# Fitting a Nanobody to a Bacterial UspA Domain

A phenylalanine in a loop of the target, a bacterial UspA domain-containing protein, offers a binder both an aromatic ring to pack against and a backbone to hydrogen-bond with. Beside it run helices rich in acidic residues. All structures and shifts in binding described here are computational predictions, unconfirmed by measurement.

Target sequence: MAATKVLVPYNFTTQEEKALDFVINTFSQVKEAKITLFNAYPALPSVDMSASPELSKMKGPIASLSKELTEREEALKSVRQYLLDNGFDEDRVDYVFKERKKSVAEEIADLVTNGHYRVVVLSRQPVKVTRLFGRGVHAKLLSTLKNITICIAT

Starting nanobody: DVQLVESGGGLVQAGGSLRVSCAASGRTISTYSMGWFRQAPGKEREFVAAISGVGGSTYYADSVKGRFTISRDSAKNTVYLQMNSLKPEDTAVYYCAAVRFPILDGLDEPESYRYWGQGTQVTVSS

Folding the sequences together gives this model.
Amino acid sequence: MAATKVLVPYNFTTQEEKALDFVINTFSQVKEAKITLFNAYPALPSVDMSASPELSKMKGPIASLSKELTEREEALKSVRQYLLDNGFDEDRVDYVFKERKKSVAEEIADLVTNGHYRVVVLSRQPVKVTRLFGRGVHAKLLSTLKNITICIAT
Amino acid sequence: DVQLVESGGGLVQAGGSLRVSCAASGRTISTYSMGWFRQAPGKEREFVAAISGVGGSTYYADSVKGRFTISRDSAKNTVYLQMNSLKPEDTAVYYCAAVRFPILDGLDEPESYRYWGQGTQVTVSS
Repeated sequence: MAATKVLVPYNFTTQEEKALDFVINTFSQVKEAKITLFNAYPALPSVDMSASPELSKMKGPIASLSKELTEREEALKSVRQYLLDNGFDEDRVDYVFKERKKSVAEEIADLVTNGHYRVVVLSRQPVKVTRLFGRGVHAKLLSTLKNITICIAT
Repeated sequence: DVQLVESGGGLVQAGGSLRVSCAASGRTISTYSMGWFRQAPGKEREFVAAISGVGGSTYYADSVKGRFTISRDSAKNTVYLQMNSLKPEDTAVYYCAAVRFPILDGLDEPESYRYWGQGTQVTVSS
């Protein structure tokens, strides 16, 4: 049986709790299911700190941003470990942590297409995200992707 | 399946210091995200401080920044809030809150937390 690839975007909020619970309850006992946790982080500025005194003064702020990215990746690894502790074998859960170069929805769609994912499990989007960005990631994915199962855990 | 019990509250003069503790039982909280909230009579519960479950990143409300410090002692399964330079406006019941995931967004929102203690009273006299 070919592996069923399941993509789980993770945004480091409590909203993902329902998505993780659904993944555990639905796929933990399905040996063919492989889970990928996904986060696309915003790009950091790239500057030569030795180019001027003003740029050299930015070493502290840049180091702080790099620490935040390290903490985000460690959080993603902790969520992977949580899945392993809840019924998944080591080889059935991985993660993708990459720089975002387009919208989050487009990054998800690209990964689904290029990685041949069959299922995407989404969480409820916060109300303020929907108000600020209109219909949000869910509507974009529904209009863009074909031949995929999209689950929204609420 | 985790219980939170706050302690260390009391009466203190303005300008003084106090440390409140949040002891957890039932589960190890080393990877939990933890927060402190407070509620004065007649007011809404407000965010005070939080510590993320990974990396130990800390967050503070503007009204307490520079005066309060949140920390975690994983060996004692306990989270602390060190409160210095206390003001009468800090008078409130202080609540400890927890969630089992390492969250990095929404740490200042009560809705992000699943487990709550009963609170400890802090009173700052003028």

Numbering is sequential along each chain and follows no antibody scheme. At the start, the nanobody's CDR3 loop makes most of the contacts. Its Leu104 and Asp105 pair backbone to backbone with that phenylalanine, target Phe12, while its Arg100 and Arg114 form salt bridges with target Glu17. Each variant is built on the baseline, the best design so far, and compared with it. Changed residues always belong to the nanobody.

## F101I+D105E

In CDR3, Phe101 packs on target Glu17, Leu20 and Tyr82, and Asp105 rests on target Thr13 while bonding to the Phe12 backbone. Replacing both is expected to enhance affinity, and this variant becomes the baseline.

Ile101 settles against target Tyr10, Thr14, Glu16 and Glu17. Glu105 keeps the old contacts and, being one carbon longer, reaches target Arg72 for a salt bridge. Either change could account for the gain.

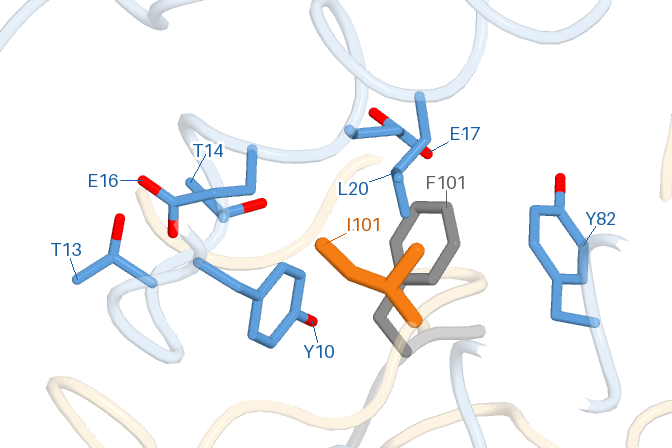
F101I is shown with the old side chain in gray, the new one in orange and target residues, including Tyr10, Glu17 and Tyr82, in blue. In every panel, a dashed line is a polar contact in that particular model; only those that persist from model to model count as bonds in the text.

## R114N

Arg114, late in CDR3, forms a salt bridge with target Glu17. With asparagine there, predicted affinity increases, and the change is carried forward.

Asn114 hydrogen-bonds to the same glutamate, which also gains contacts with the nanobody's Val99 and Arg100 backbone. The smaller side chain may let this part of the loop sit closer.

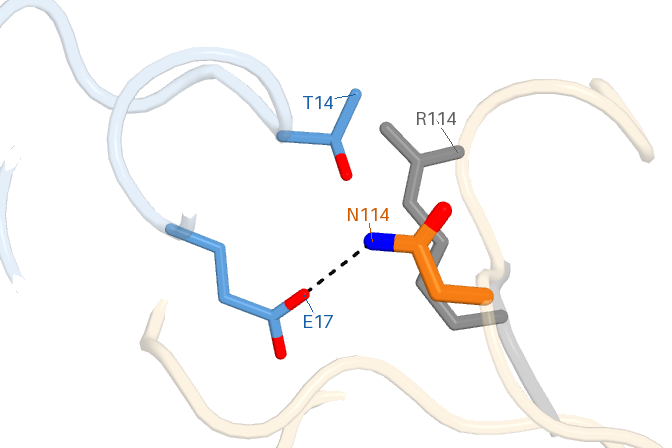
R114N is shown beside target Thr14 and Glu17.

## E105L+Y115D

Glu105 bonds to the backbone of target Phe12 and packs on Thr13, whereas Tyr115 only grazes target Glu17. The modelled interaction gets weaker with these changes, so neither is kept.

Leu105 preserves both contacts, but Asp115 has no stable partner, and hydrogen bonds to target Glu71 and Glu17 disappear elsewhere. A new negative charge near an acidic surface is a plausible cause, though the leucine may share the blame.

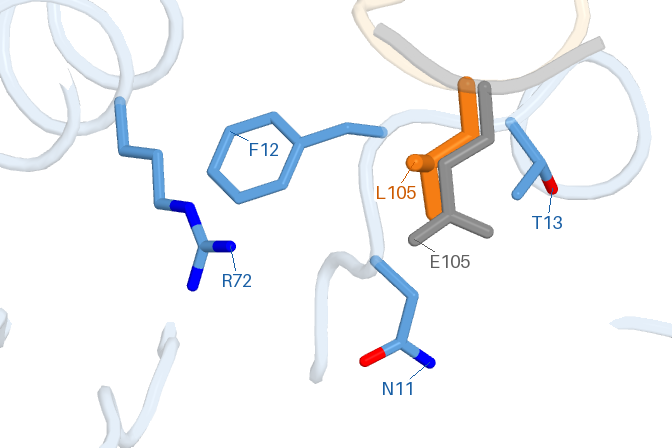
E105L is shown with target Asn11, Phe12, Thr13 and Arg72.

## V54I+R100L

Val54 in CDR2 lies against target Glu74, Ala75 and Ser78. Arg100 forms salt bridges with target Glu17 and Asp21 and a hydrogen bond to Tyr82. The double variant is a poorer predicted binder and is set aside.

Ile54 shifts toward target Phe12 and Glu71, while Leu100 hardly reaches Glu17. Leucine offers neither charge nor side-chain hydrogen bonds, so losing the arginine's network is the likelier explanation.

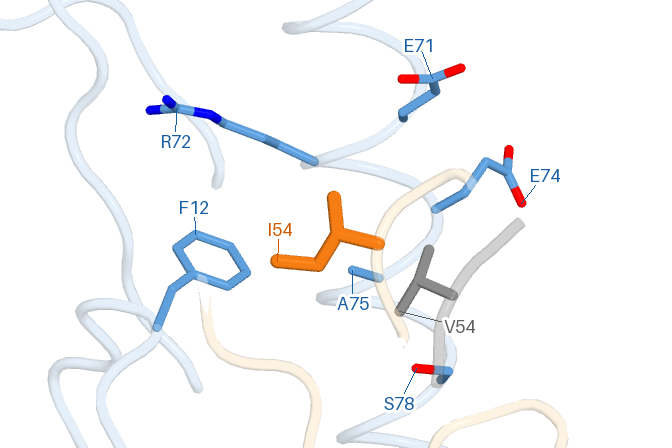
V54I is shown among target Phe12, Glu71, Glu74, Ala75 and Ser78.

## S30P+Y32N+S52R+N114R

Ser30 and Tyr32 in CDR1 and Ser52 in CDR2 have no lasting target contacts, and Asn114 hydrogen-bonds to target Glu17. This set, which restores the original Arg114, is predicted to improve binding and becomes the baseline.

Arg52 forms salt bridges with target Glu68 and Glu71, and Arg114 regains its bridge to Glu17. Pro30 and Asn32 stay out of contact, but neighboring Ile29 and Thr31 now meet target Tyr82 and Ser78. Added charge pairing is an attractive explanation, although no change is isolated. Since asparagine was favored at 114 earlier, the returning arginine may simply be carried along.

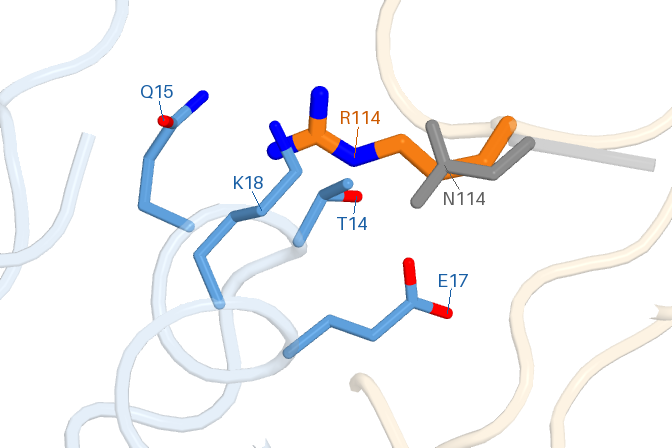
N114R is shown near target Thr14, Gln15, Glu17 and Lys18.

## E105Q

Glu105 is salt-bridged to target Arg72 in this baseline. Glutamine, similar in shape but neutral, leaves predicted affinity about the same, and Glu105 stays.

Gln105 hydrogen-bonds to the backbone of target Asn11 and packs on Thr13. These contacts may offset the missing bridge, so negative charge appears optional here.

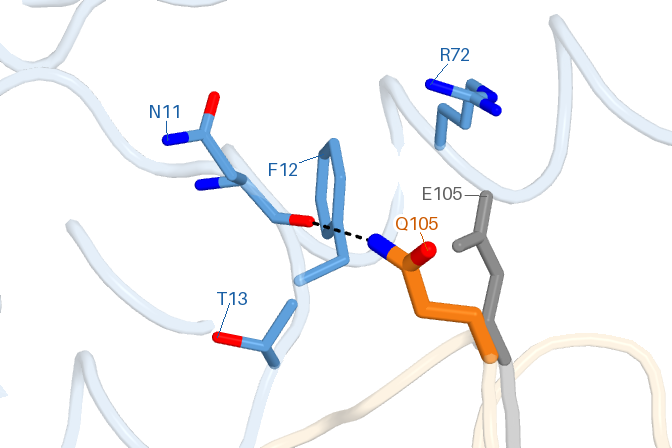
E105Q is shown with target Asn11, Thr13 and Arg72.

## I29S

Ile29 in CDR1 packs against target Tyr82. Serine in its place is expected to reduce affinity, and the baseline stands.

Ser29 makes no lasting contact, and nearby Thr31 loses its hydrogen bond to target Ser78. A small polar side chain probably cannot cover the aromatic ring or steady the loop as isoleucine does.

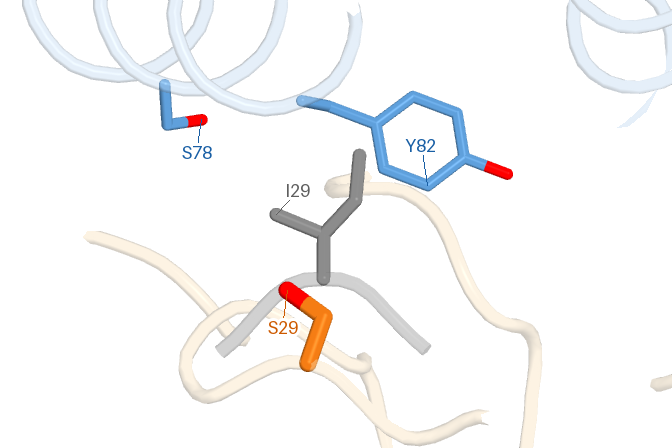
I29S is shown beside target Ser78 and Tyr82.

## S57I+I103Y

Ser57 in CDR2 hydrogen-bonds to target Lys67 and Glu71, and Ile103 in CDR3 packs on target Phe12 and Thr13. Predicted affinity decreases sharply when both are changed, and the pair is dropped.

Ile57 has no hydroxyl and only brushes the helix. Tyr103 leaves Phe12 for Thr14 and Glu17, and the nanobody's backbone bonds to those residues are lost. Missing polar contacts in CDR2 and crowding in CDR3 could both contribute.

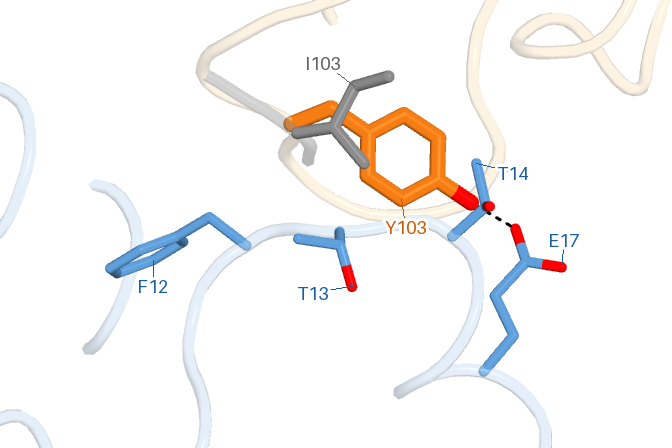
I103Y is shown with target Phe12, Thr13, Thr14 and Glu17.

## T31H+I103S

Thr31 packs on and hydrogen-bonds to target Ser78, while Ile103 covers target Phe12 and Thr13. The modelled interaction is essentially unchanged in this variant, which is not adopted.

His31 scarcely meets Ser78, and Ser103 retains only Thr13. However, the nanobody's Ile101 gains packing on target Leu20 and Tyr82, which may compensate. At least in this combination, position 103 tolerates a small residue.

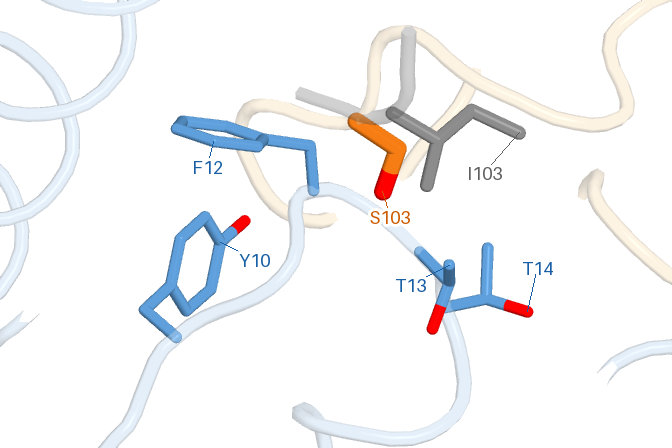
I103S is shown near target Tyr10, Phe12, Thr13 and Thr14.

## I101N+I103Y

Ile101 packs on target Tyr10, Glu16 and Glu17, and Ile103 on Phe12 and Thr13. Changing them together is predicted to impair binding severely, so both isoleucines remain.

Asn101 moves to target Phe12 and bonds to its backbone, while Tyr103 reaches toward Glu71 and Arg72. The nanobody's Arg52 loses its salt bridges, perhaps displaced by the ring. Tyrosine at 103 has now accompanied two large declines, but here a polar residue in the packing role at 101 is also suspect.

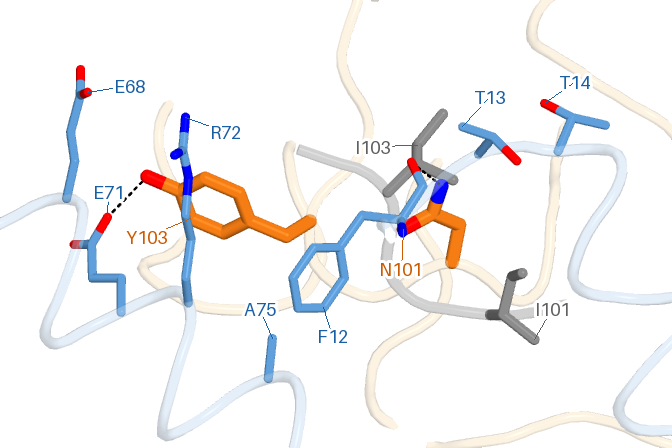
I101N+I103Y is shown with target Phe12, Glu71 and Arg72.

## I29L

Ile29 rests on target Tyr82. Its isomer leucine gives a comparable predicted binder, and the baseline is retained.

Leu29 keeps the Tyr82 contact and also touches target Val79. Set against the serine result, this suggests that hydrophobic bulk matters here more than exact branching.

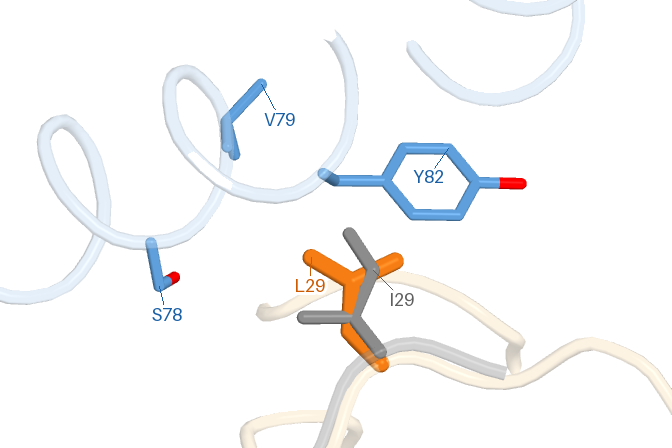
I29L is shown against target Ser78, Val79 and Tyr82.

## T28R+S112N

Thr28 in CDR1 has no stable target partner, and Ser112 in CDR3 bonds to target Thr14 through its backbone. With both replaced, the modelled interaction gets stronger, giving a new baseline.

Arg28 lies along a target helix, bonding to the Ser78 backbone, packing on Gln81 and Tyr82, and forming a salt bridge with Asp85. Asn112 both packs on and hydrogen-bonds to Thr14. Meanwhile, Ile29 gives up Tyr82, and Ile101 gains Leu20 and Tyr82. Arginine's long stem and charged tip seem well matched to this aromatic and acidic patch, though Asn112 may help too.

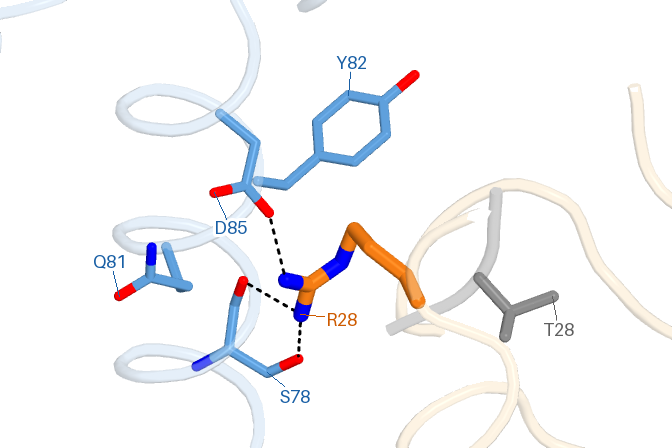
T28R is shown with target Ser78, Gln81, Tyr82 and Asp85, the old binder being laid onto the new pose.

## I101L

Ile101 now packs on target Tyr10, Glu16, Glu17, Leu20 and Tyr82. Predicted affinity holds roughly level with leucine, so isoleucine is kept.

Leu101 retains Glu17, Leu20 and Tyr82. The nanobody's Pro102 gains packing on target Phe12 and Ala75, while Arg52 and Ser57 lose their bonds to the target's glutamates. These shifts may cancel, and either aliphatic side chain seems acceptable.

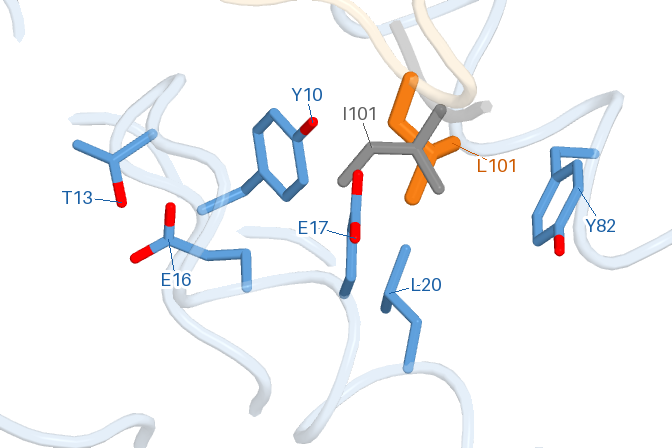
I101L is shown among target Tyr10, Glu17, Leu20 and Tyr82.

## R27Q+R28G+S57E+R100Y

Arg27 bonds to the backbone of target Asp85, and Arg28 spans the helix from Ser78 to Asp85. Ser57 bonds to target Glu71, and Arg100 engages Glu17, Asp21 and Tyr82. This variant is a far poorer predicted binder and is discarded.

The nanobody shifts on the target. Gln27, Gly28 and Glu57 have no lasting contacts, and Tyr100 merely packs on Tyr82. Removing three positive charges and adding a negative one probably suits this acidic face badly, although the individual costs cannot be separated.

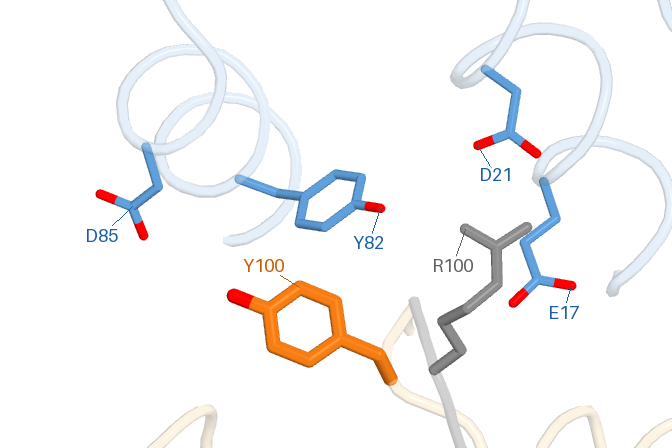
R100Y is shown with target Glu17, Asp21, Tyr82 and Asp85.

## E105G

Glu105 pairs with the target's Phe12 backbone, packs on Thr13 and bridges to Arg72, while lying close to the like-charged Glu68. Glycine is expected to reduce affinity, and the change is rejected.

Gly105 only skims Phe12, and distant Arg28 loses its bridge to target Asp85. Because neutral glutamine was tolerated, charge alone is an unlikely explanation. More plausibly, glycine removes packing and loosens the backbone that pairs with Phe12.

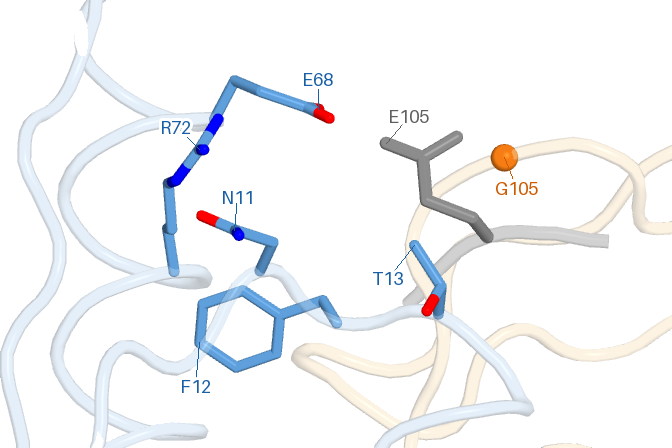
E105G is shown near target Phe12, Thr13, Glu68 and Arg72.

## S57E+I101K

Ser57 hydrogen-bonds to target Glu71, and Ile101 sits among target Tyr10, Glu16, Glu17, Leu20 and Tyr82. Predicted affinity decreases steeply, and neither change is kept.

No reliable binding arrangement emerges, so contacts cannot explain the result. On chemical grounds, Glu57 could repel Glu71, and Lys101 would put a charge where nonpolar side chains have packed well.

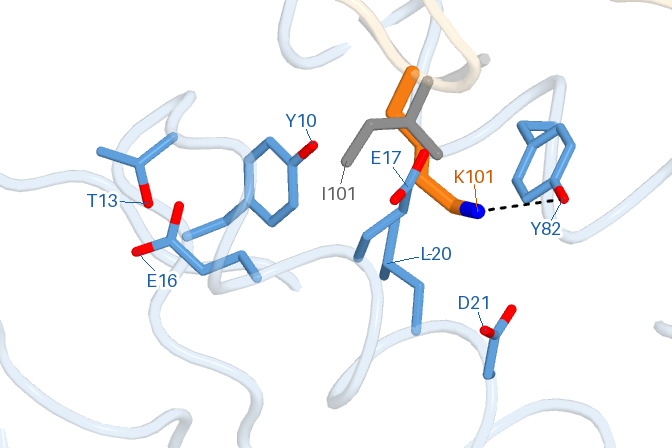
I101K is shown with target Tyr10, Glu17, Leu20, Asp21 and Tyr82.

## The final design and what the target favors

The best design overall is the baseline reached with T28R+S112N. It differs from the start by T28R+S30P+Y32N+S52R+F101I+D105E+S112N and is a far better predicted binder, with a confidently modelled interface.

Final nanobody: DVQLVESGGGLVQAGGSLRVSCAASGRRIPTNSMGWFRQAPGKEREFVAAIRGVGGSTYYADSVKGRFTISRDSAKNTVYLQMNSLKPEDTAVYYCAAVRIPILEGLDEPENYRYWGQGTQVTVSS

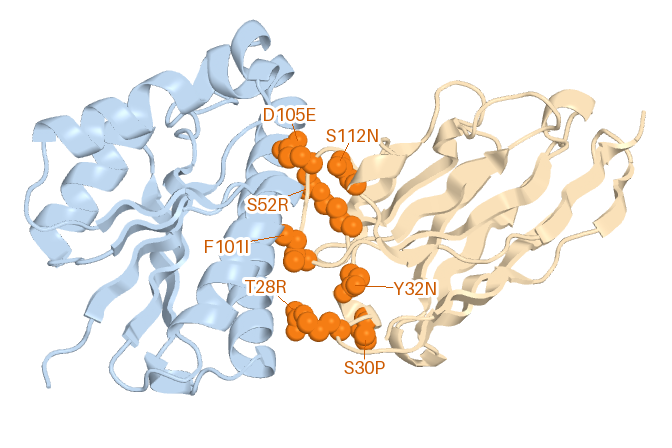
The final complex is shown with the target in pale blue, the nanobody in pale orange and side chains that differ from the start as orange spheres.

The predictions favor a nonpolar CDR3 center: isoleucine or leucine at 101 against target Leu20 and Tyr82, with Pro102, Ile103 and Leu104 packing alongside. The backbone at 104 and 105 pairs with target Phe12, and glutamate or glutamine serves at 105.

Around that center, they favor arginines facing the target's acids: Arg28 at Asp85, Arg52 at Glu68 and Glu71, and Arg100 at Glu17 and Asp21. Position 114 can meet Glu17 with arginine or asparagine. Compact polar residues suit 57 and 112, which bond to target Glu71 and Thr14, and hydrophobic bulk suits 29, at least while it covers Tyr82.

The clearest changes to avoid are serine at 29 and glycine at 105, each unfavorable alone. On evidence from combined changes only, the predictions also disfavor tyrosine at 103, polar or charged residues at 101, replacing Ser57 or Arg100, and adding negative charge opposite the target's acidic helices.